The target is a cupin type-2 domain-containing protein from Prochlorococcus.

Target sequence: MLQKIFSLIAFMAFSLMSYAPSAIAVEDKPPVDVQELFTSTKPIYGESFTYPEGKGEMRLYKVDVQPGGIVPLHFHEAPLTSYIEEGQLTLKTKKGKSTTFREGDSFVLSADTPPHTMANNGKVPAVMWVTVAAAEGVPTLTNVEG

Starting minibinder sequence: SLSAALAAMRAMAYAFGVGPESVEFMIEQLEETLEEIEDEVADDDDDDDDEDDYNAIAQLRLNIAALRQLLPELQ

All structures and outcomes described here come from computational prediction, and none has been confirmed by experiment.

## Variant 1

Four substitutions are made in the starting binder: glutamate 21 to aspartate and glutamine 29 to valine in helix 2, and aspartate 52 to leucine and glutamine 59 to arginine in helix 3. The variant is predicted to bind better and becomes the reference, the best design so far and the basis for further substitutions.

Position 21 trades a salt bridge with target Lys94 for a backbone hydrogen bond with Gly146. Val29 loses the glutamine's hydrogen bond to target Thr117 but adds packing against Ile70. Position 52 shifts from target Lys123 to Val124, and Arg59 settles against target Pro67. Binder Ser22 also gains a hydrogen bond to the backbone of target Leu73. Added nonpolar contact may help, although no single substitution can be credited.

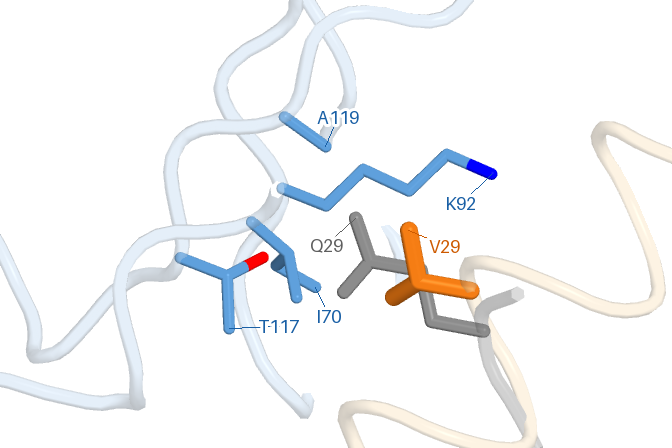
Glutamine 29 to valine, with the old side chain in gray, the new one in orange, and target Ile70, Lys92, Thr117 and Ala119 in blue. In every panel, a dashed line is a polar contact in that particular model; the text goes by what most predictions agree on, which may be fewer bonds.

## Variant 2

This variant combines phenylalanine 16 to histidine, glycine 17 to asparagine, methionine 26 to phenylalanine and leucine 52 to valine. It is predicted to bind far worse than the reference.

The complex cannot be modelled reliably, so only the old contacts offer clues. Met26 lies against target Ile70 and Pro72, where a rigid ring may fit less well than a flexible chain. Changes at 16 and 17 could also disturb the backbone hydrogen bond between Phe16 and target Asn143.

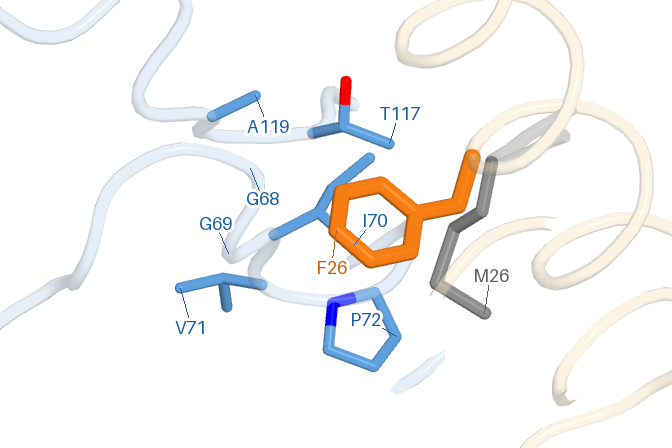
Methionine 26 to phenylalanine, overlaid on the reference pose near target Ile70, Pro72 and Thr117.

## Variant 3

The substitutions are valine 18 to lysine, glutamate 32 to aspartate, glutamate 36 to valine and leucine 52 to tyrosine. Predicted binding is far worse, and the binder's placement is uncertain.

In the reference, loop residue Val18 touches target Pro72 and Glu32 pairs with target Lys92. A charge at the nonpolar contact and a shorter acid in the salt bridge are both plausible liabilities.

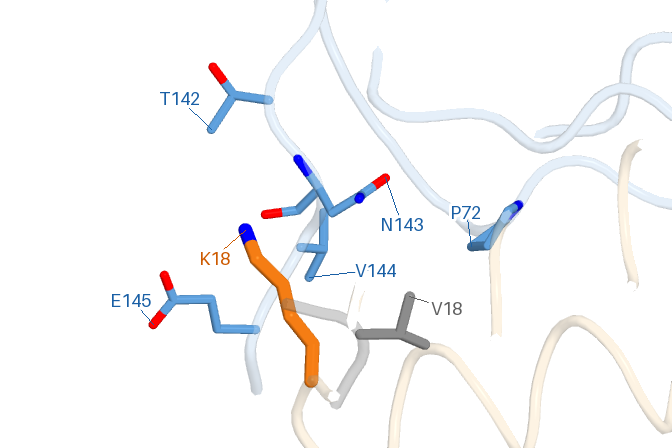
Valine 18 to lysine, overlaid on the reference pose near target Pro72 and Asn143.

## Variant 4

Methionine 12 to isoleucine, glutamate 32 to asparagine, leucine 52 to threonine and alanine 56 to valine are introduced together. The variant is predicted to bind about as well as the reference, which is retained.

Ile12 preserves the contact with target Pro72, while Thr52 and Val56 both rest against target Lys123. Position 32 loses its salt bridge to target Lys92. That bridge may be dispensable, or its loss may be offset by new contacts such as binder Phe16 against target Pro72.

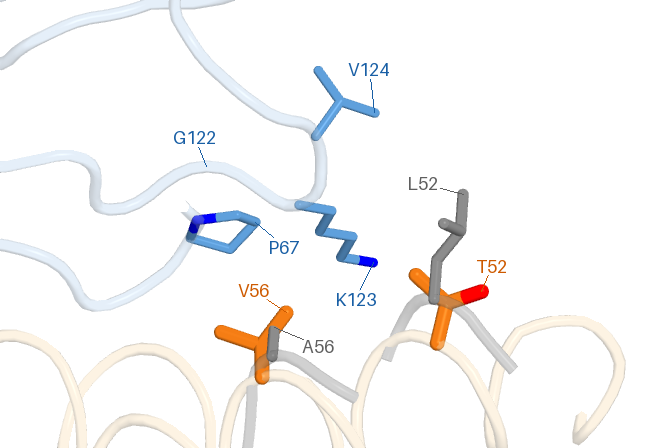
Alanine 56 to valine and leucine 52 to threonine, with target Pro67, Lys123 and Val124.

## Variant 5

Glutamate 32 to aspartate and isoleucine 37 to leucine in helix 2 accompany arginine 59 to histidine and asparagine 63 to arginine in helix 3. The combination is predicted to bind far worse.

No dependable binding mode emerges. Asn63 ordinarily forms a hydrogen bond to the backbone of target Gly68, and Arg59 lies on the adjacent Pro67. Altering both may spoil the fit there, though the helix 2 changes could also contribute.

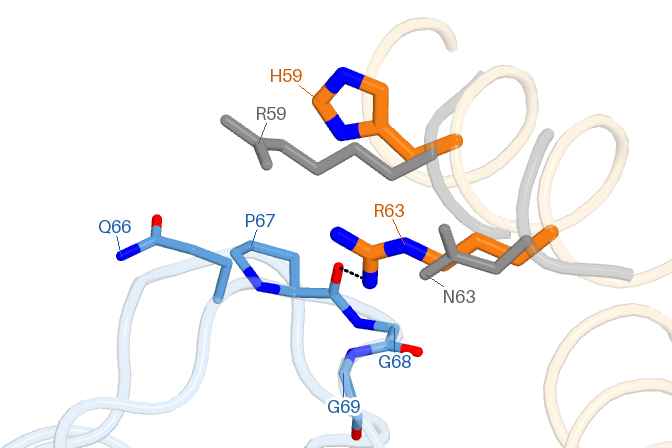
Asparagine 63 to arginine and arginine 59 to histidine, beside target Pro67 and Gly68.

## Variant 6

The sole substitution is serine 22 to valine, in helix 2. This variant is predicted to bind worse, with no well-defined arrangement on the target.

Serine makes a hydrogen bond to the backbone of target Leu73. Valine's branched, nonpolar side chain cannot supply that bond, which probably accounts for the decline.

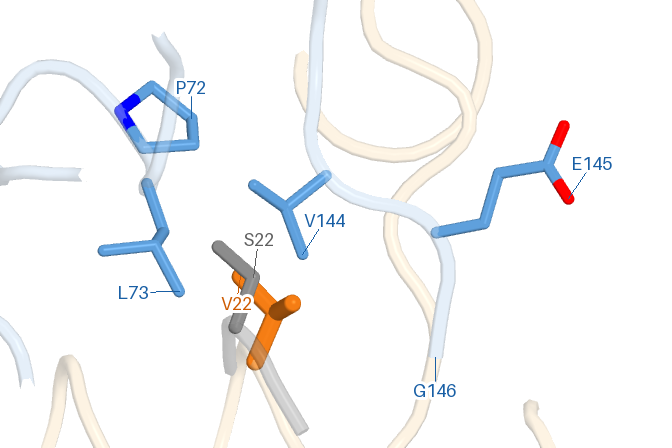
Serine 22 to valine, with target Pro72, Leu73 and Val144.

## Variant 7

In helix 1, changing methionine 12 to phenylalanine leaves predicted binding essentially unchanged, and the reference keeps methionine.

The ring contacts target Pro72, just as methionine does and as isoleucine does in variant 4. This position appears to accept hydrophobic side chains of quite different shapes.

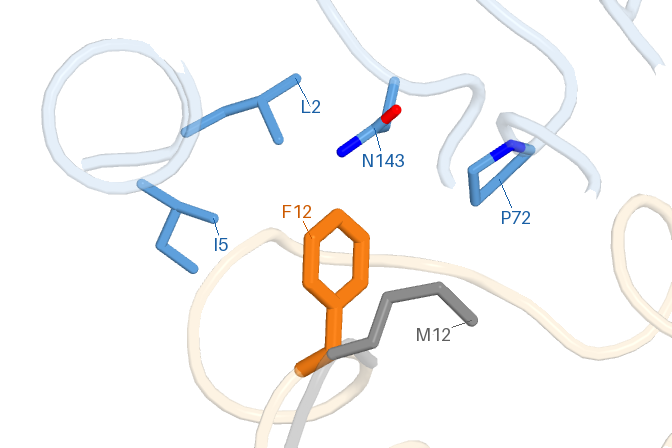
Methionine 12 to phenylalanine, with target Leu2, Ile5, Pro72 and Asn143.

## Variant 8

With leucine 52 to isoleucine alone, in helix 3, the design is predicted to bind far worse.

Leucine rests against target Val124, whereas the isoleucine variant cannot be placed with confidence. Branching nearer the backbone may suit the helix less well. However, variant 4 accommodates the similarly branched threonine here, and the contacts do not explain so large an effect.

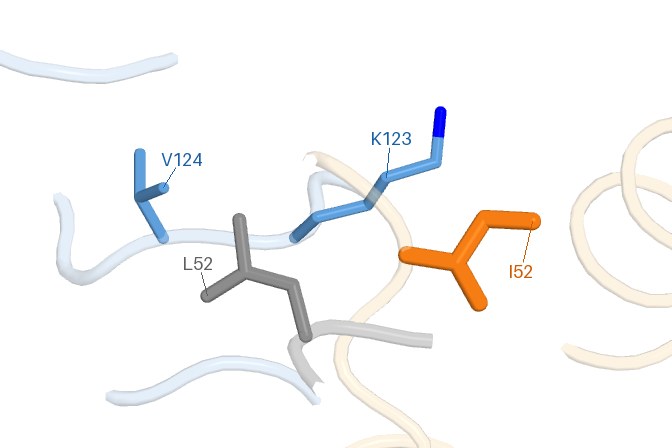
Leucine 52 to isoleucine, beside target Lys123 and Val124.

## Variant 9

The helix 2 substitution serine 22 to asparagine gives a design that is predicted to bind better, and it becomes the reference.

Asn22 keeps the hydrogen bond to the backbone of target Leu73, packs against that residue and also bonds to the backbone of Val144. Its own backbone pairs with that of target Gly146. The amide, longer than a hydroxyl, seems suited to bridging these two target loops. The gain comes even though binder Phe25 and Val29 lose contact with target Lys92.

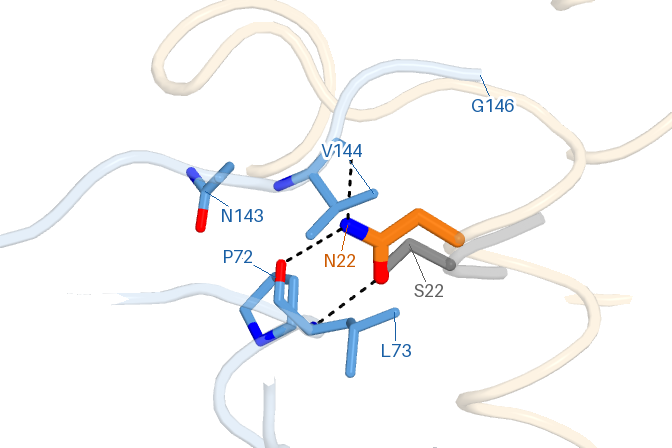
Serine 22 to asparagine, with target Leu73, Val144 and Gly146.

## Variant 10

Methionine 26 to phenylalanine is paired with glutamate 32 to tyrosine, both in helix 2. The result is predicted to bind far worse, and its docking is unresolved.

Tyrosine cannot form the salt bridge to target Lys92, but variant 4 loses that bridge without net cost. Crowding of target Ile70 and Pro72 by Phe26 would fit both this result and variant 2, although that substitution is never tested alone.

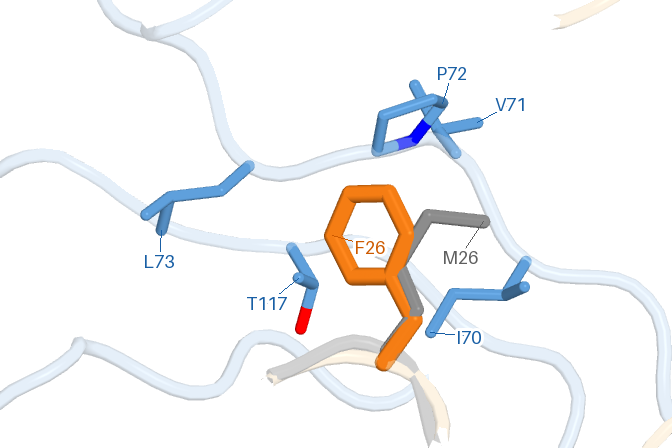
Methionine 26 to phenylalanine, superimposed on the reference pose beside target Ile70, Val71 and Pro72.

## Variant 11

Helix 3 receives the single substitution asparagine 63 to lysine. Binding is predicted to be far worse.

Lys63 still bonds to the backbone of target Gly68 and adds a bond to that of Pro67. Farther along the helix, however, Leu52 and Ala56 lose their packing against target Lys123. The longer side chain may displace the helix, so that a local gain costs contact elsewhere.

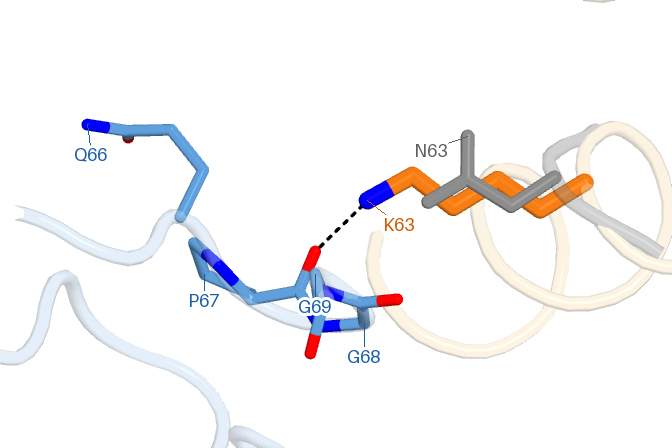
Asparagine 63 to lysine, with target Gln66, Pro67, Gly68 and Gly69.

## Variant 12

This variant changes asparagine 22 to glutamate and is predicted to bind far worse.

No reliable complex is obtained. Asparagine bonds to the backbones of target Leu73 and Val144, whereas glutamate is longer, is charged and has no side-chain hydrogen bond donor. Taken with the serine and valine results, this suggests that the site favors a compact, neutral donor.

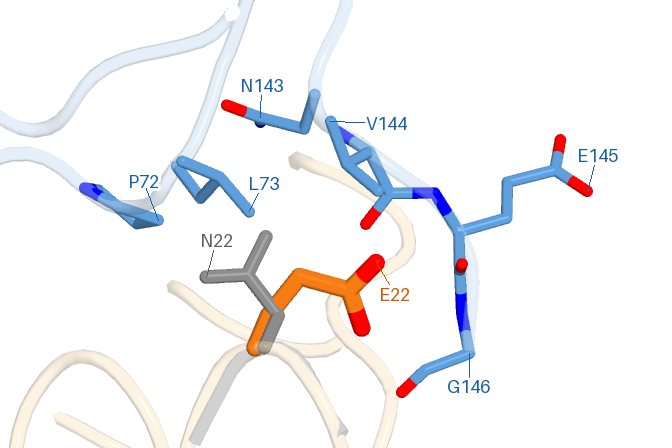
Asparagine 22 to glutamate, overlaid on the reference pose near target Leu73, Val144 and Glu145.

## Variant 13

Glycine 17 to aspartate, threonine 33 to valine, aspartate 53 to threonine and alanine 56 to proline are combined. The variant is predicted to bind far worse.

Asp17 reaches target Gly146, Val33 stays on target Asn121, and Pro56 stays on target Lys123. That lysine loses its salt bridges with binder positions 40 and 53, and Thr53 has no consistent partner. Proline may also distort helix 3, because it lacks the backbone hydrogen used in helical bonding. These effects cannot be separated.

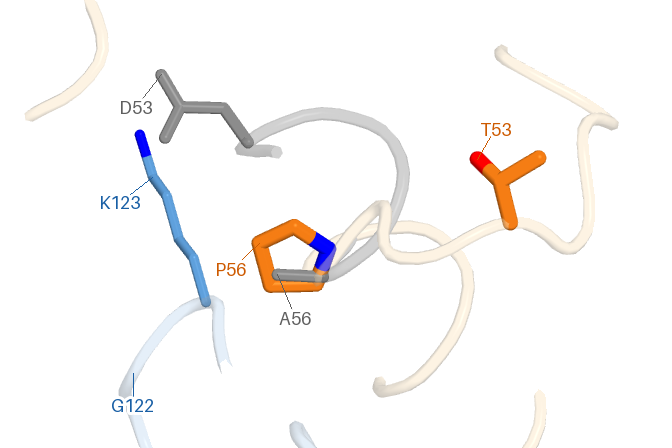
Alanine 56 to proline and aspartate 53 to threonine, beside target Gly122 and Lys123.

## Variant 14

In the loop between helices 1 and 2, valine 18 to glutamate is tested alone. It is predicted to bind far worse and yields no trustworthy pose.

Val18 sits against target Pro72 and Asn143, where a carboxylate would probably lose water without finding a partner. Variant 3, which includes lysine here, is consistent with either charge being unfavorable.

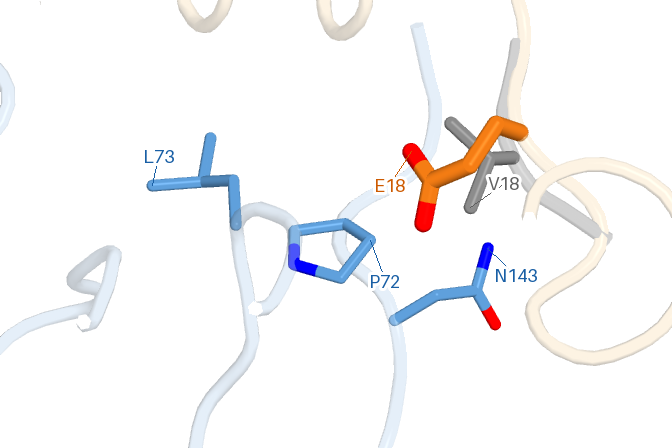
Valine 18 to glutamate, with target Pro72, Leu73 and Asn143.

## Variant 15

The substitutions are asparagine 22 to serine, threonine 33 to arginine, alanine 56 to serine and arginine 59 to glycine. This design is predicted to bind far worse, and its orientation is uncertain.

Serine presumably gives up the bond from Asn22 to target Val144, but earlier designs dock with Ser22, so the other changes probably matter. Gly59 removes a side chain from target Pro67 and may loosen helix 3, while Arg33 adds bulk at target Asn121.

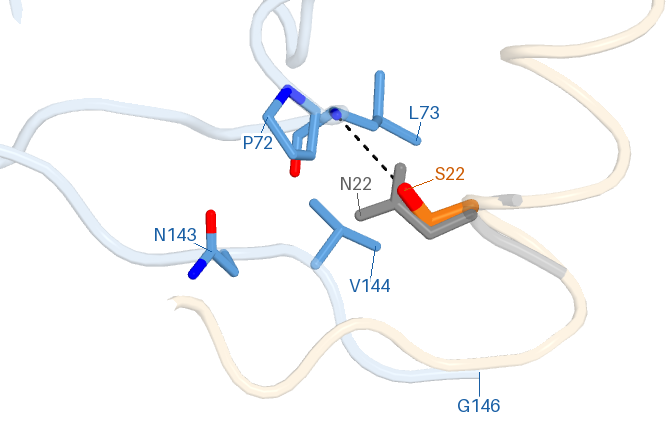
Asparagine 22 to serine, with target Leu73, Val144 and Gly146.

## Variant 16

Aspartate 53 to threonine is paired with leucine 60 to threonine, both in helix 3. The variant is predicted to bind far better, and both substitutions enter the reference.

Thr53 keeps contact with target Lys123 without the salt bridge, and Thr60 replaces leucine against target Gly68. In helix 2, Glu36 gains a salt bridge with target Lys92 and a hydrogen bond to Asn121, while Val29 regains contact with that lysine. A smaller residue at 60 may let the helices seat more closely. Neither substitution is isolated, however, and Thr53 also occurs in the unfavorable variant 13.

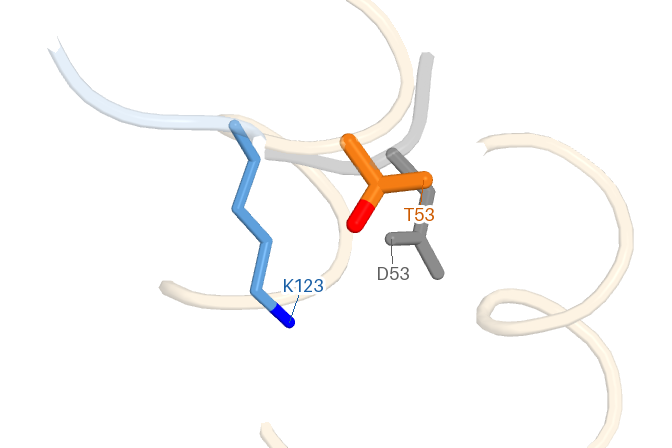
Aspartate 53 to threonine, beside target Lys123.

## Variant 17

With leucine 30 to lysine, in helix 2, the design is predicted to bind far worse.

Lysine exchanges leucine's packing against target Ile70 for a hydrogen bond to the backbone of Gly68. Binder Glu36 loses its bonds to target Lys92 and Asn121, and binder Ile37 also leaves Asn121. New hydrogen bonds from binder Thr33 and Arg59 apparently cannot make up for these losses and the missing hydrophobic contact.

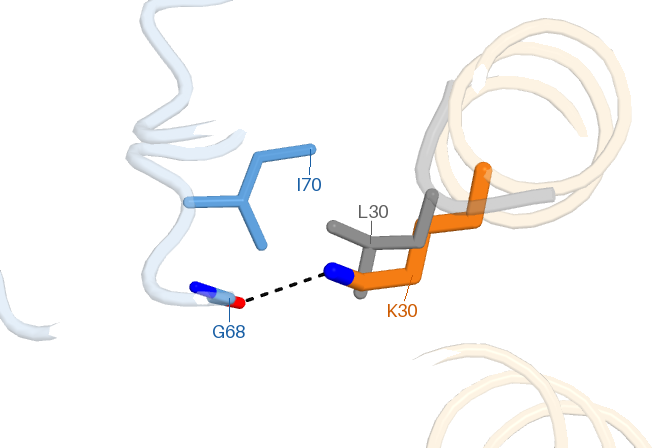
Leucine 30 to lysine, with target Gly68 and Ile70.

## Final design and interface preferences

Variant 16 is the best design overall. It has a confidently modelled interface and is predicted to bind far better than the starting binder. It carries Asp21, Val29, Leu52 and Arg59 from variant 1, Asn22 from variant 9, and its own Thr53 and Thr60.

Final sequence: SLSAALAAMRAMAYAFGVGPDNVEFMIEVLEETLEEIEDEVADDDDDDDDELTYNAIARTRLNIAALRQLLPELQ

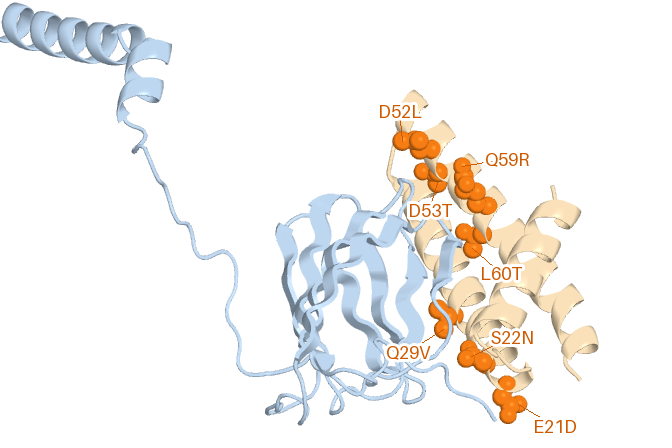
The final complex, with the target in pale blue, the binder in pale orange and side chains that differ from the start as orange spheres.

The predictions favor a hydrophobic center over target Ile70 and Pro72, supplied by binder Met12, Val18, Met26, Val29 and Leu30. Beside it, Phe25 covers target Leu73, Thr93, Lys94 and Thr117. Position 12 accepts several nonpolar shapes. Compact, neutral amides are favored where the binder meets the target's backbone, with Asn22 linking target Leu73 and Val144, and Asn63 engaging target Gly68.

Around this center, binder Glu32 and Glu36 pair with target Lys92, and Asp49 pairs with target Lys123, although individual salt bridges seem replaceable. Thr33 and Ile37 cover target Asn121. On helix 3, the favored arrangement places Ala56 and Arg59 against target Pro67, with threonines at 53 and 60 against target Lys123 and Gly68.

The predictions disfavor glutamate at binder position 18, valine or glutamate at 22, lysine at 30 or 63, and isoleucine at 52. Phenylalanine at 26 and proline at 56 are also suspect, on the weaker evidence of combined substitutions. An added hydrogen bond is not expected to help when it comes at the expense of established packing on target Ile70 or Lys123.